# Editing a minibinder against a Deinococcus IPT/TIG domain protein

An exposed isoleucine sits on a strand of our target, an IPT/TIG domain-containing protein from Deinococcus. It offers a binder both a branched hydrocarbon side chain to cover and a backbone open to hydrogen bonding. Our binder is a helical protein of 66 residues. All structures here are computed, so every effect on binding is a prediction rather than a measurement.

Target sequence: MRVFFLSSLLTVGAVGLGLTSCAPAAQVAGVTVTPVLIKLSPAAARGENVTVQGRYLGGPATSKVLLGADGNGAGGYAIPASAVVSWTDSQIVFTVPSNAPVGGSWLYVEVGGMRSTGLPFSVRQ

Starting binder: SPIVDEYFYKLYYAFYLKAKQNGVSMGKINKVLAKLSKGYDKFESEDDFEDMGKFFKKEFKKFLAQ

This is the structural model for those sequences.
């Protein structure tokens, strides 16, 4: 006799709680995946466009670009939705906000509350 | 080229997953990924696939040795 279980996916104790069980936007893929940043423009002045390439970048309705963070994934500020030129699951083009502080930092993308890997990015004078 | 880009992205994401599986901090992972990202433009054709594979293997060995 062969007993077939799917119970290995169901042993997560939080499944039945219903409080913060609302899945991130990335749950549409059926697996929790961390967004990754692969390449971006290393520097840009305010008002210039930046192209970010990666995987699992979601879409603009559930996601945001973070500037001014550190290399450990802490801090940063979200750019306004009006700064986004285009957004696909693999590529984002955004305009550096006019109020962005000059200097070097790290760029992240947050998809449904999950912060990606980071890459260095500098706002030039 | 799309074929070169896809192969690089595959190796890059696999590198990230292996590093995470080994319990490496996000800060160390981010630093090495930034180094790998700088190598993106060095690989321009399918003739570079063997060198690309060697590049990622070499960098992963160095990364684990830290």
């Amino acid at each position: 006799m062969r007993v077939f279980f799917l119970s290995s996916l169901l042993t997560v104790g939080a499944v039945g709680l219903g409080l913060t069980s609302c899945a991130p936007a990335a749950q549409v893929a059926g697996v929790t995946v961390t967004p990754v940043l692969i390449k971006l423009s290393p520097a840009a002045a305010r008002g210039e466009n930046v192209t970010v390439q990666g995987r699992y970048l979601g879409g603009p309705a559930t996601s945001k670009v973070l500037l001014g963070a550190d290399g450990n994934g802490a801090g940063g500020y979200a750019i306004p939705a009006s700064a986004v030129v285009s957004w696909t699951d693999s590529q984002i083009v955004f305009t550096v906000p006019s109020n962005a502080p000059v200097g070097g930092s790290w760029l992240y993308v947050e998809v449904g509350g999950m912060r990606s890997t980071g890459l260095p990015f500098s706002v030039r004078q | 080229s799309p074929i070169v880009d896809e192969y690089f992205y595959k190796l890059y994401y696999a590198f990230y997953l292996k590093a995470k599986q080994n319990g490496v901090s996000m800060g160390k992972i981010n630093k090495v990924l930034a180094k790998l990202s700088k190598g993106y433009d060095k690989f321009e054709s399918e003739d570079d696939f063997e060198d690309m594979g060697k590049f990622f293997k070499k960098e992963f060995k160095k990364f684990l040795a830290q």

Aromatic residues on binder helix 1 cover target T34, V36 and I38, while helix 2 runs from target W106 to K39. Each mutant is made from the parent, the best design so far. Edited residues always belong to the binder.

## E6->Y and S37->W

E6 on helix 1 grazes target R55, and S37 on helix 2 hydrogen-bonds to the target's I38 backbone. The prediction for this pair is sharply reduced binding. No reliable pose emerges, perhaps because tryptophan cannot fit so near the strand.

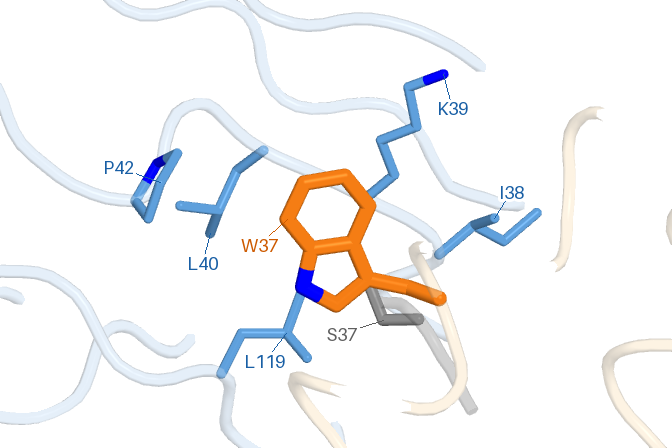
S37->W beside target I38, K39 and L119, with the old side chain gray, the new one orange and target residues blue. The close-ups each come from a single predicted structure, whose polar contacts are dashed; some don't hold up in repeat predictions, and the text doesn't count them.

## Y13->F and A34->M

Y13 on helix 1 rests against target V36 and Y56, and A34 on helix 2 against target P120. These edits render the binder far less potent in the model. M34 keeps its partner, but the pose shifts and F13 only brushes target T34 and V36. The missing hydroxyl may matter, though neither edit is isolated.

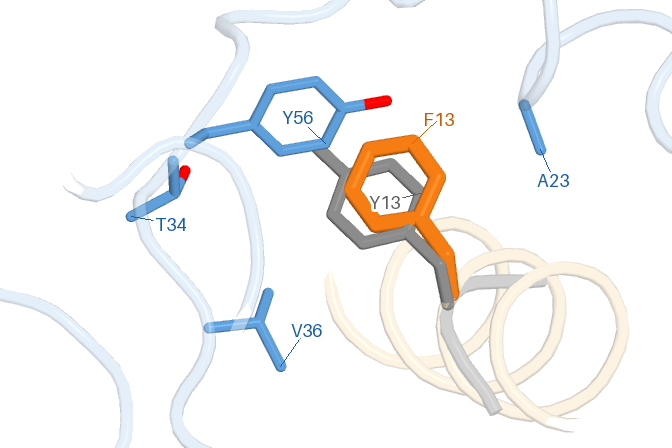
Y13->F near target T34, V36 and Y56.

## I3->S, Y40->A and E44->P

Y40 on helix 2 covers target I38 and K39, whereas I3 and E44 make no lasting contact. Placed in the parent, the edits shift predicted binding unfavorably. Loop residue P44 reaches target I38, but the binder moves, and its F8 and Y12 lose strand contacts. Alanine probably cannot replace the ring's broad surface.

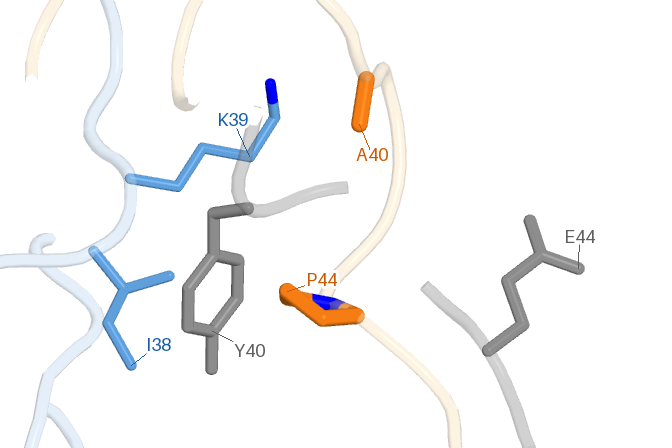
Y40->A and E44->P near target I38 and K39.

## Y12->M and S37->E

Y12 on helix 1 lies against target L37 and I38, bonding to the former's backbone as S37 does to the latter's. Predicted binding falls steeply, leaving no dependable pose. Methionine lacks the hydroxyl, and glutamate likely crowds a charge against the strand.

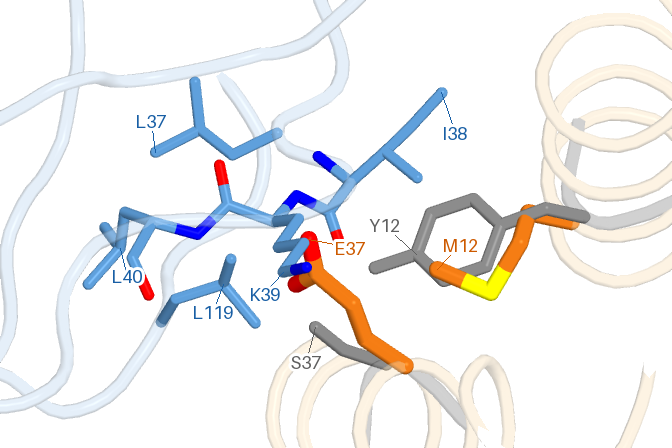
Y12->M and S37->E near target L37, I38 and K39.

## Y9->H and V32->A

Y9 on helix 1 contacts target I38 and R55, while V32 lies off the interface. The pair makes the binder more potent by prediction, and this mutant becomes the parent. H9 keeps the same partners, so the contacts do not explain the gain.

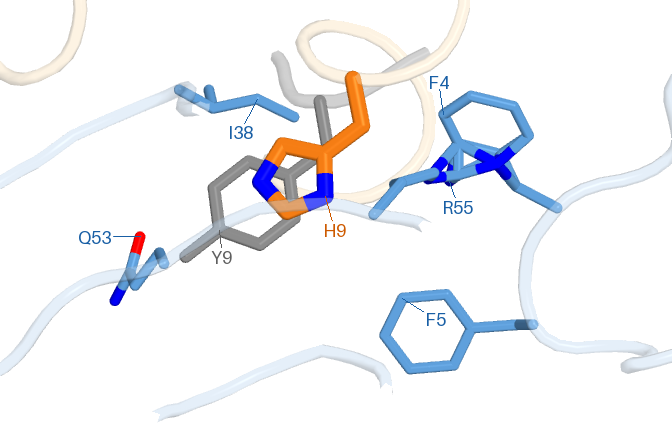
Y9->H near target I38, Q53 and R55.

## H9->Y and N30->Q

H9 touches target I38 and R55. N30 on helix 2 nestles against target W106, hydrogen-bonding to target Y108 and the G71 and G118 backbones. In the parent, these edits move computed binding downward. Q30 loses the G71 bond as the pose shifts, suggesting that its longer side chain misplaces the amide, although the reversion to tyrosine may contribute.

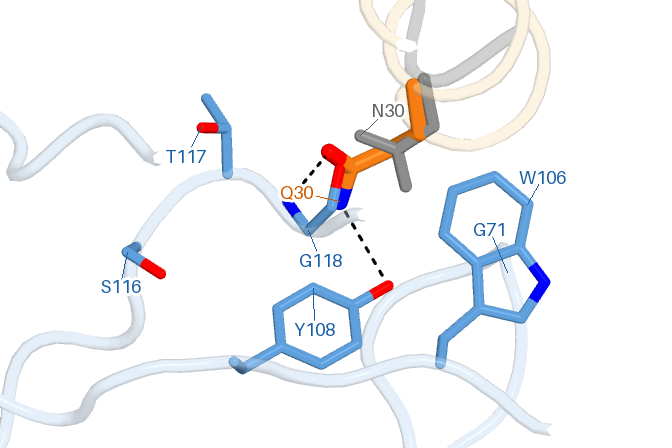
N30->Q among target G71, W106, Y108 and G118.

## E6->D, S37->T and Y40->M

E6 skims target R55, S37 bonds to target I38, and Y40 covers target I38 and K39. The predicted result is much weaker binding, without a credible pose. Even threonine's extra methyl may crowd the strand, but losing the Y40 ring could also be responsible.

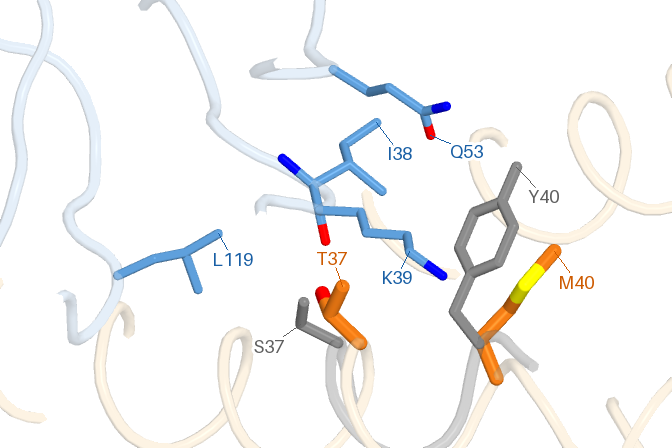
S37->T and Y40->M near target I38, K39 and L119.

## H9->F, Y12->A and Y13->E

These helix 1 residues together cover target V36, L37, I38, R55 and Y56. Replacing them leaves the modelled binder far less potent. F9 adds target G54 and E13 hydrogen-bonds to target Y56, but A12 loses contact and the pose shifts. Stripping both tyrosines from a largely nonpolar patch probably outweighs the additions.

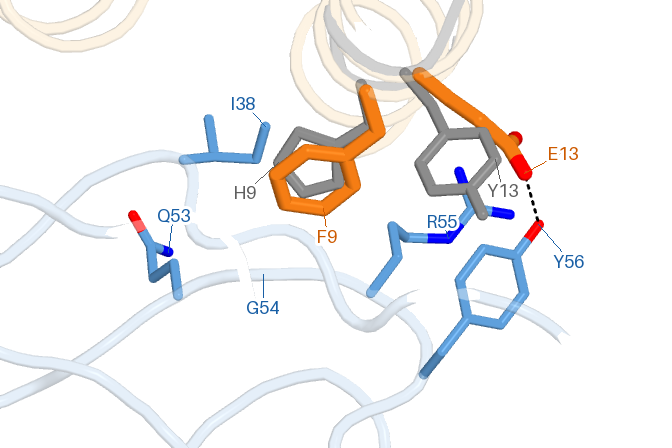
H9->F and Y13->E near target I38, R55 and Y56.

## Y12->M and Y16->L

Y12 bonds to the target's L37 backbone. Y16, a turn along, bonds to target T34 and touches V36 and T117. The edits shift the parent's predicted binding unfavorably. Both replacements retain some packing, but neither can make the hydroxyl's bond, and a new link from binder K20 to target T34 apparently fails to compensate.

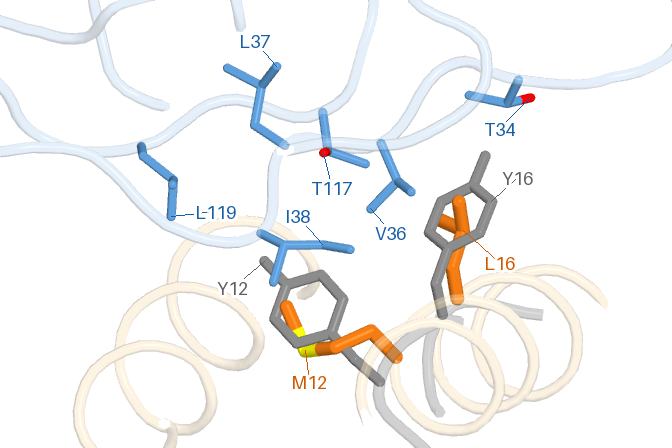
Y12->M and Y16->L near target T34, L37, I38 and T117.

## F8->Y and H9->Y

F8 and H9 both lean on target I38, and H9 also on target R55. Computed binding drops sharply. Y9 keeps those partners, while Y8 disengages. A hydroxyl at position 8 may be costly to bury against isoleucine.

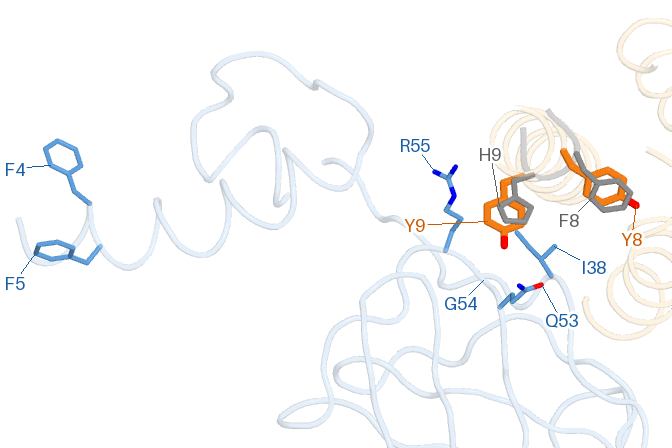
F8->Y and H9->Y near target I38, Q53 and R55.

## M26->I, G27->N and S37->F

M26 and G27 on helix 2 lightly touch target loop residues G71 and N72, and S37 bonds to target I38. The edits render the binder much less potent in prediction, with no trustworthy pose. Bulk at position 37 is again a plausible cause.

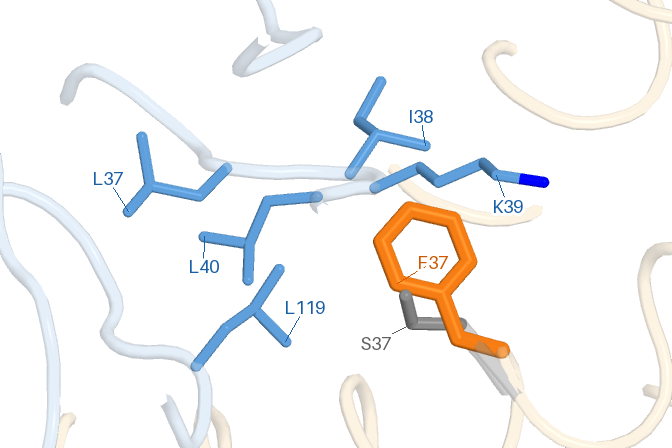
S37->F near target I38, K39 and L119.

## F8->W and L33->T

F8 meets target I38, and L33 on helix 2 meets target T117. Introduced into the parent, the pair lowers expected binding greatly. W8 scarcely reaches its partner, T33 moves to target L119, and binder Y12 loses its backbone bond. Reshaping these hydrophobic contacts seems to pull the helices out of register.

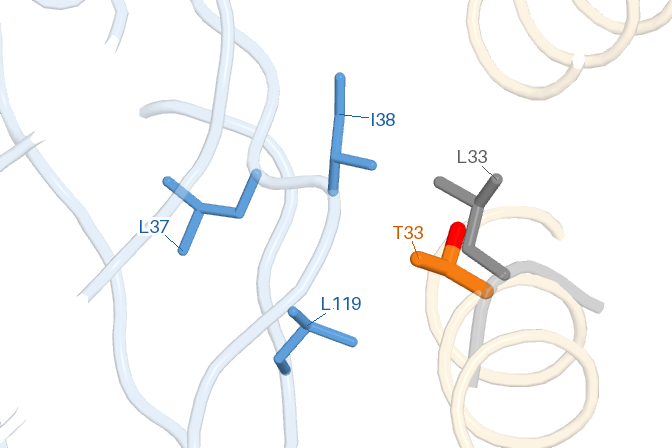
L33->T near target L37, I38 and L119.

## E6->V, K20->I and N30->R

E6 and K20 on helix 1 graze target R55 and T34, respectively, while N30 bonds to target G71, Y108 and G118. The prediction is a large loss of binding and no settled pose. Arginine is probably too long for the niche that asparagine fills.

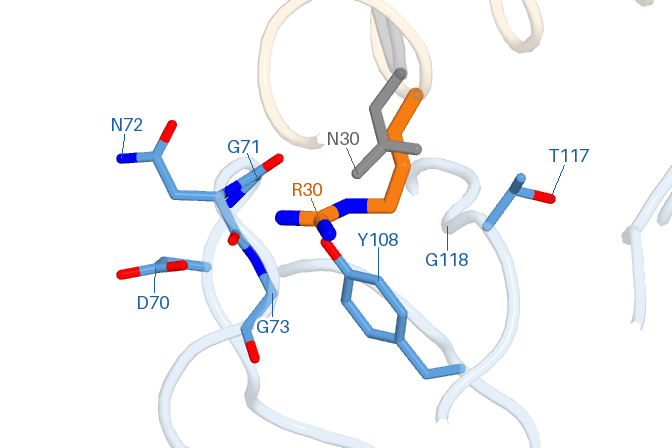
N30->R among target G71, Y108 and G118.

## H9->T and V24->F

H9 contacts target I38 and R55, while loop residue V24 has no steady partner on the target. The edits raise the binder's predicted potency, and both pass into the parent. T9 keeps the same neighbors and F24 stays off the interface, leaving the gain unexplained by contacts.

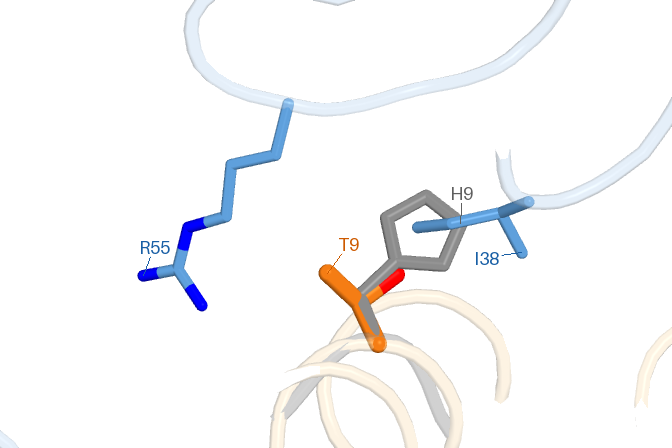
H9->T beside target I38 and R55.

## Y12->L and L33->P

Y12 holds target L37 and I38, and L33 touches target T117. In the parent, these edits shift modelled binding steeply downward, and the pose becomes uncertain. Leucine cannot supply the hydroxyl's bond, and proline likely distorts helix 2.

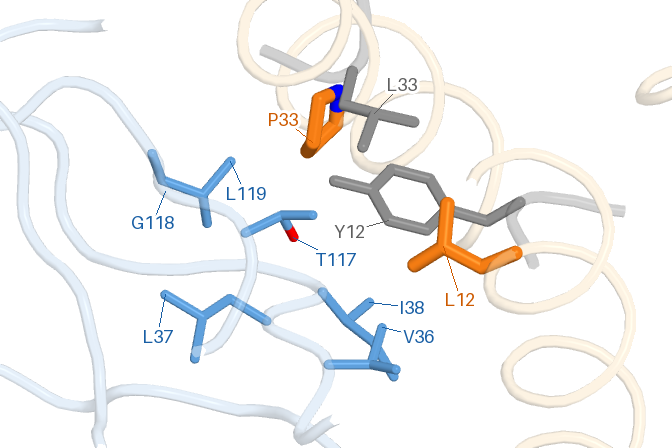
Y12->L and L33->P near target L37, I38 and T117.

## Y13->W and D41->L

Y13 lies against target V36 and Y56, and D41 on helix 2 forms a salt bridge with target K39. Predicted binding is greatly reduced, with no convincing pose. Leucine forfeits the charge pair, and tryptophan may overfill the tyrosine's space.

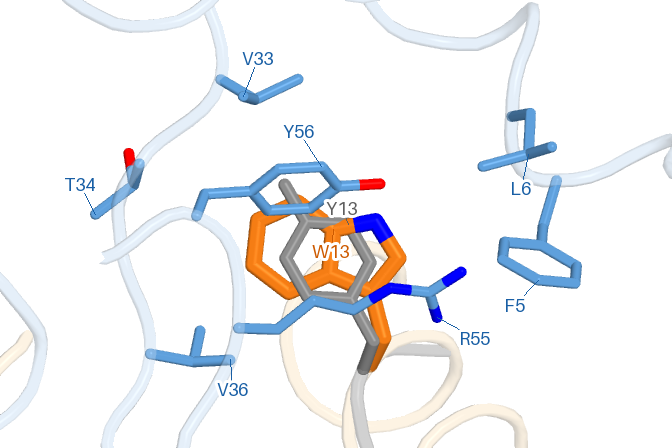
Y13->W near target T34, V36 and Y56.

## M26->E, S37->T and Y40->M

M26 brushes target G71 and N72, and S37 bonds to target I38. Y40 covers target I38 and K39, here also bonding to Q53. The edits make the binder far less potent in the model, which cannot place it reliably. This repeats the earlier result with S37->T and Y40->M, casting suspicion on that pair.

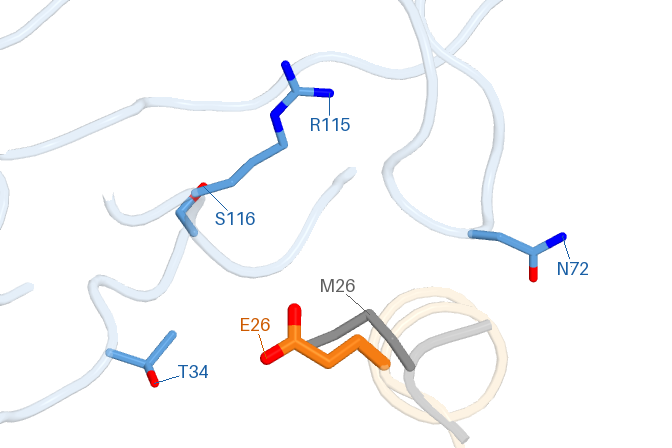
M26->E near target N72, R115 and S116.

## E6->D, Y16->L and A34->Y

In this parent, E6 forms a salt bridge with target R55, Y16 engages target T34, V36 and T117, and A34 touches target P120. The edits leave predicted binding about where it was, so the parent stays. D6 keeps the bridge, L16 loses the bond to target T34, and Y34 adds target L119. As the pose shifts, binder S37 loses its backbone bond while Y13 gains one, so gains may offset losses.

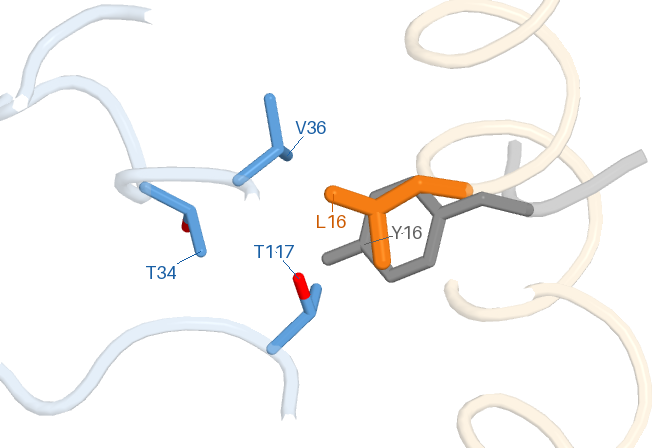
Y16->L near target T34, V36 and T117.

## T9->F, A14->G and F63->L

T9 contacts target I38 and R55, while A14 on helix 1 and F63 on helix 3 lie off the interface. The prediction is enhanced binding, and the edits are kept. F9 additionally reaches target V36 and Y56, and binder Y13 and G27 gain hydrogen bonds to target T34 and N72, respectively. The ring plausibly extends the packing, with Y12 and Y13 present this time, though its effect is not isolated.

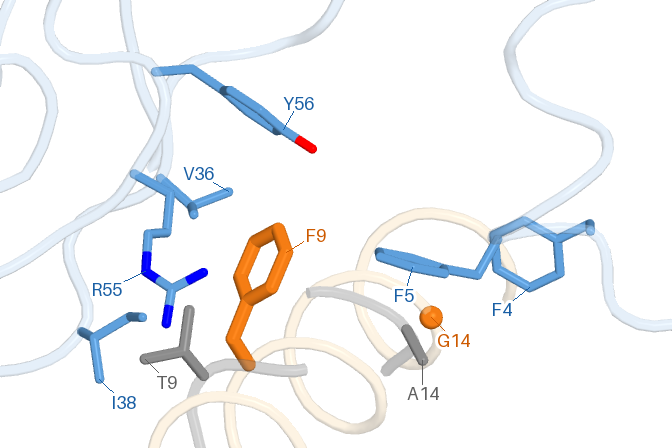
T9->F and A14->G with target V36, I38, R55 and Y56.

## What this target wants from a binder

This last mutant is the best overall and is predicted to bind far better than the start. It carries Y9->F, A14->G, V24->F, V32->A and F63->L.

Final binder: SPIVDEYFFKLYYGFYLKAKQNGFSMGKINKALAKLSKGYDKFESEDDFEDMGKFFKKEFKKLLAQ

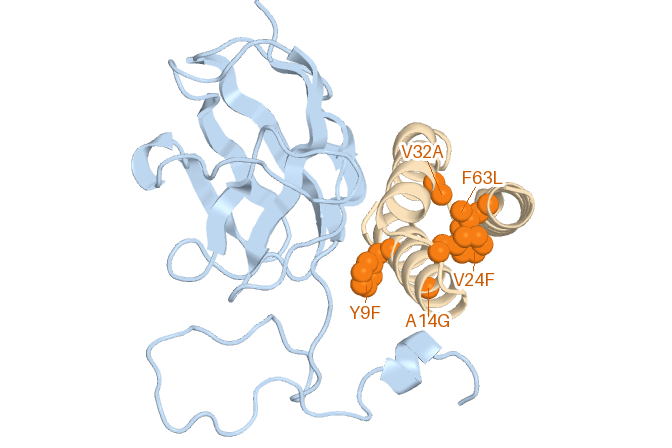
The final complex, with the target pale blue, the binder pale orange and side chains that differ from the start as orange spheres.

Because every mutant combines edits, preferences at single positions remain inferences. On helix 1, the predictions favor an aromatic face over target V36 and I38: phenylalanine at 8 and 9, and tyrosine at 12 and 13, where packing combines with hydrogen bonds to the target's backbone. Y16 appears more negotiable, since leucine is tolerated in one combination.

On helix 2, they favor asparagine at 30 for the niche beside target Y108, leucine at 33 against target T117, and tyrosine at 40 over target I38 and K39. Serine is favored at 37, perhaps more for its size than for its bond, which one mutant loses at no net cost. Acidic residues at 6 and 41 complement target R55 and K39.

The predictions disfavor combinations that enlarge positions 8, 30 or 37, replace the tyrosines at 12, 13 or 40, or put proline within helix 2.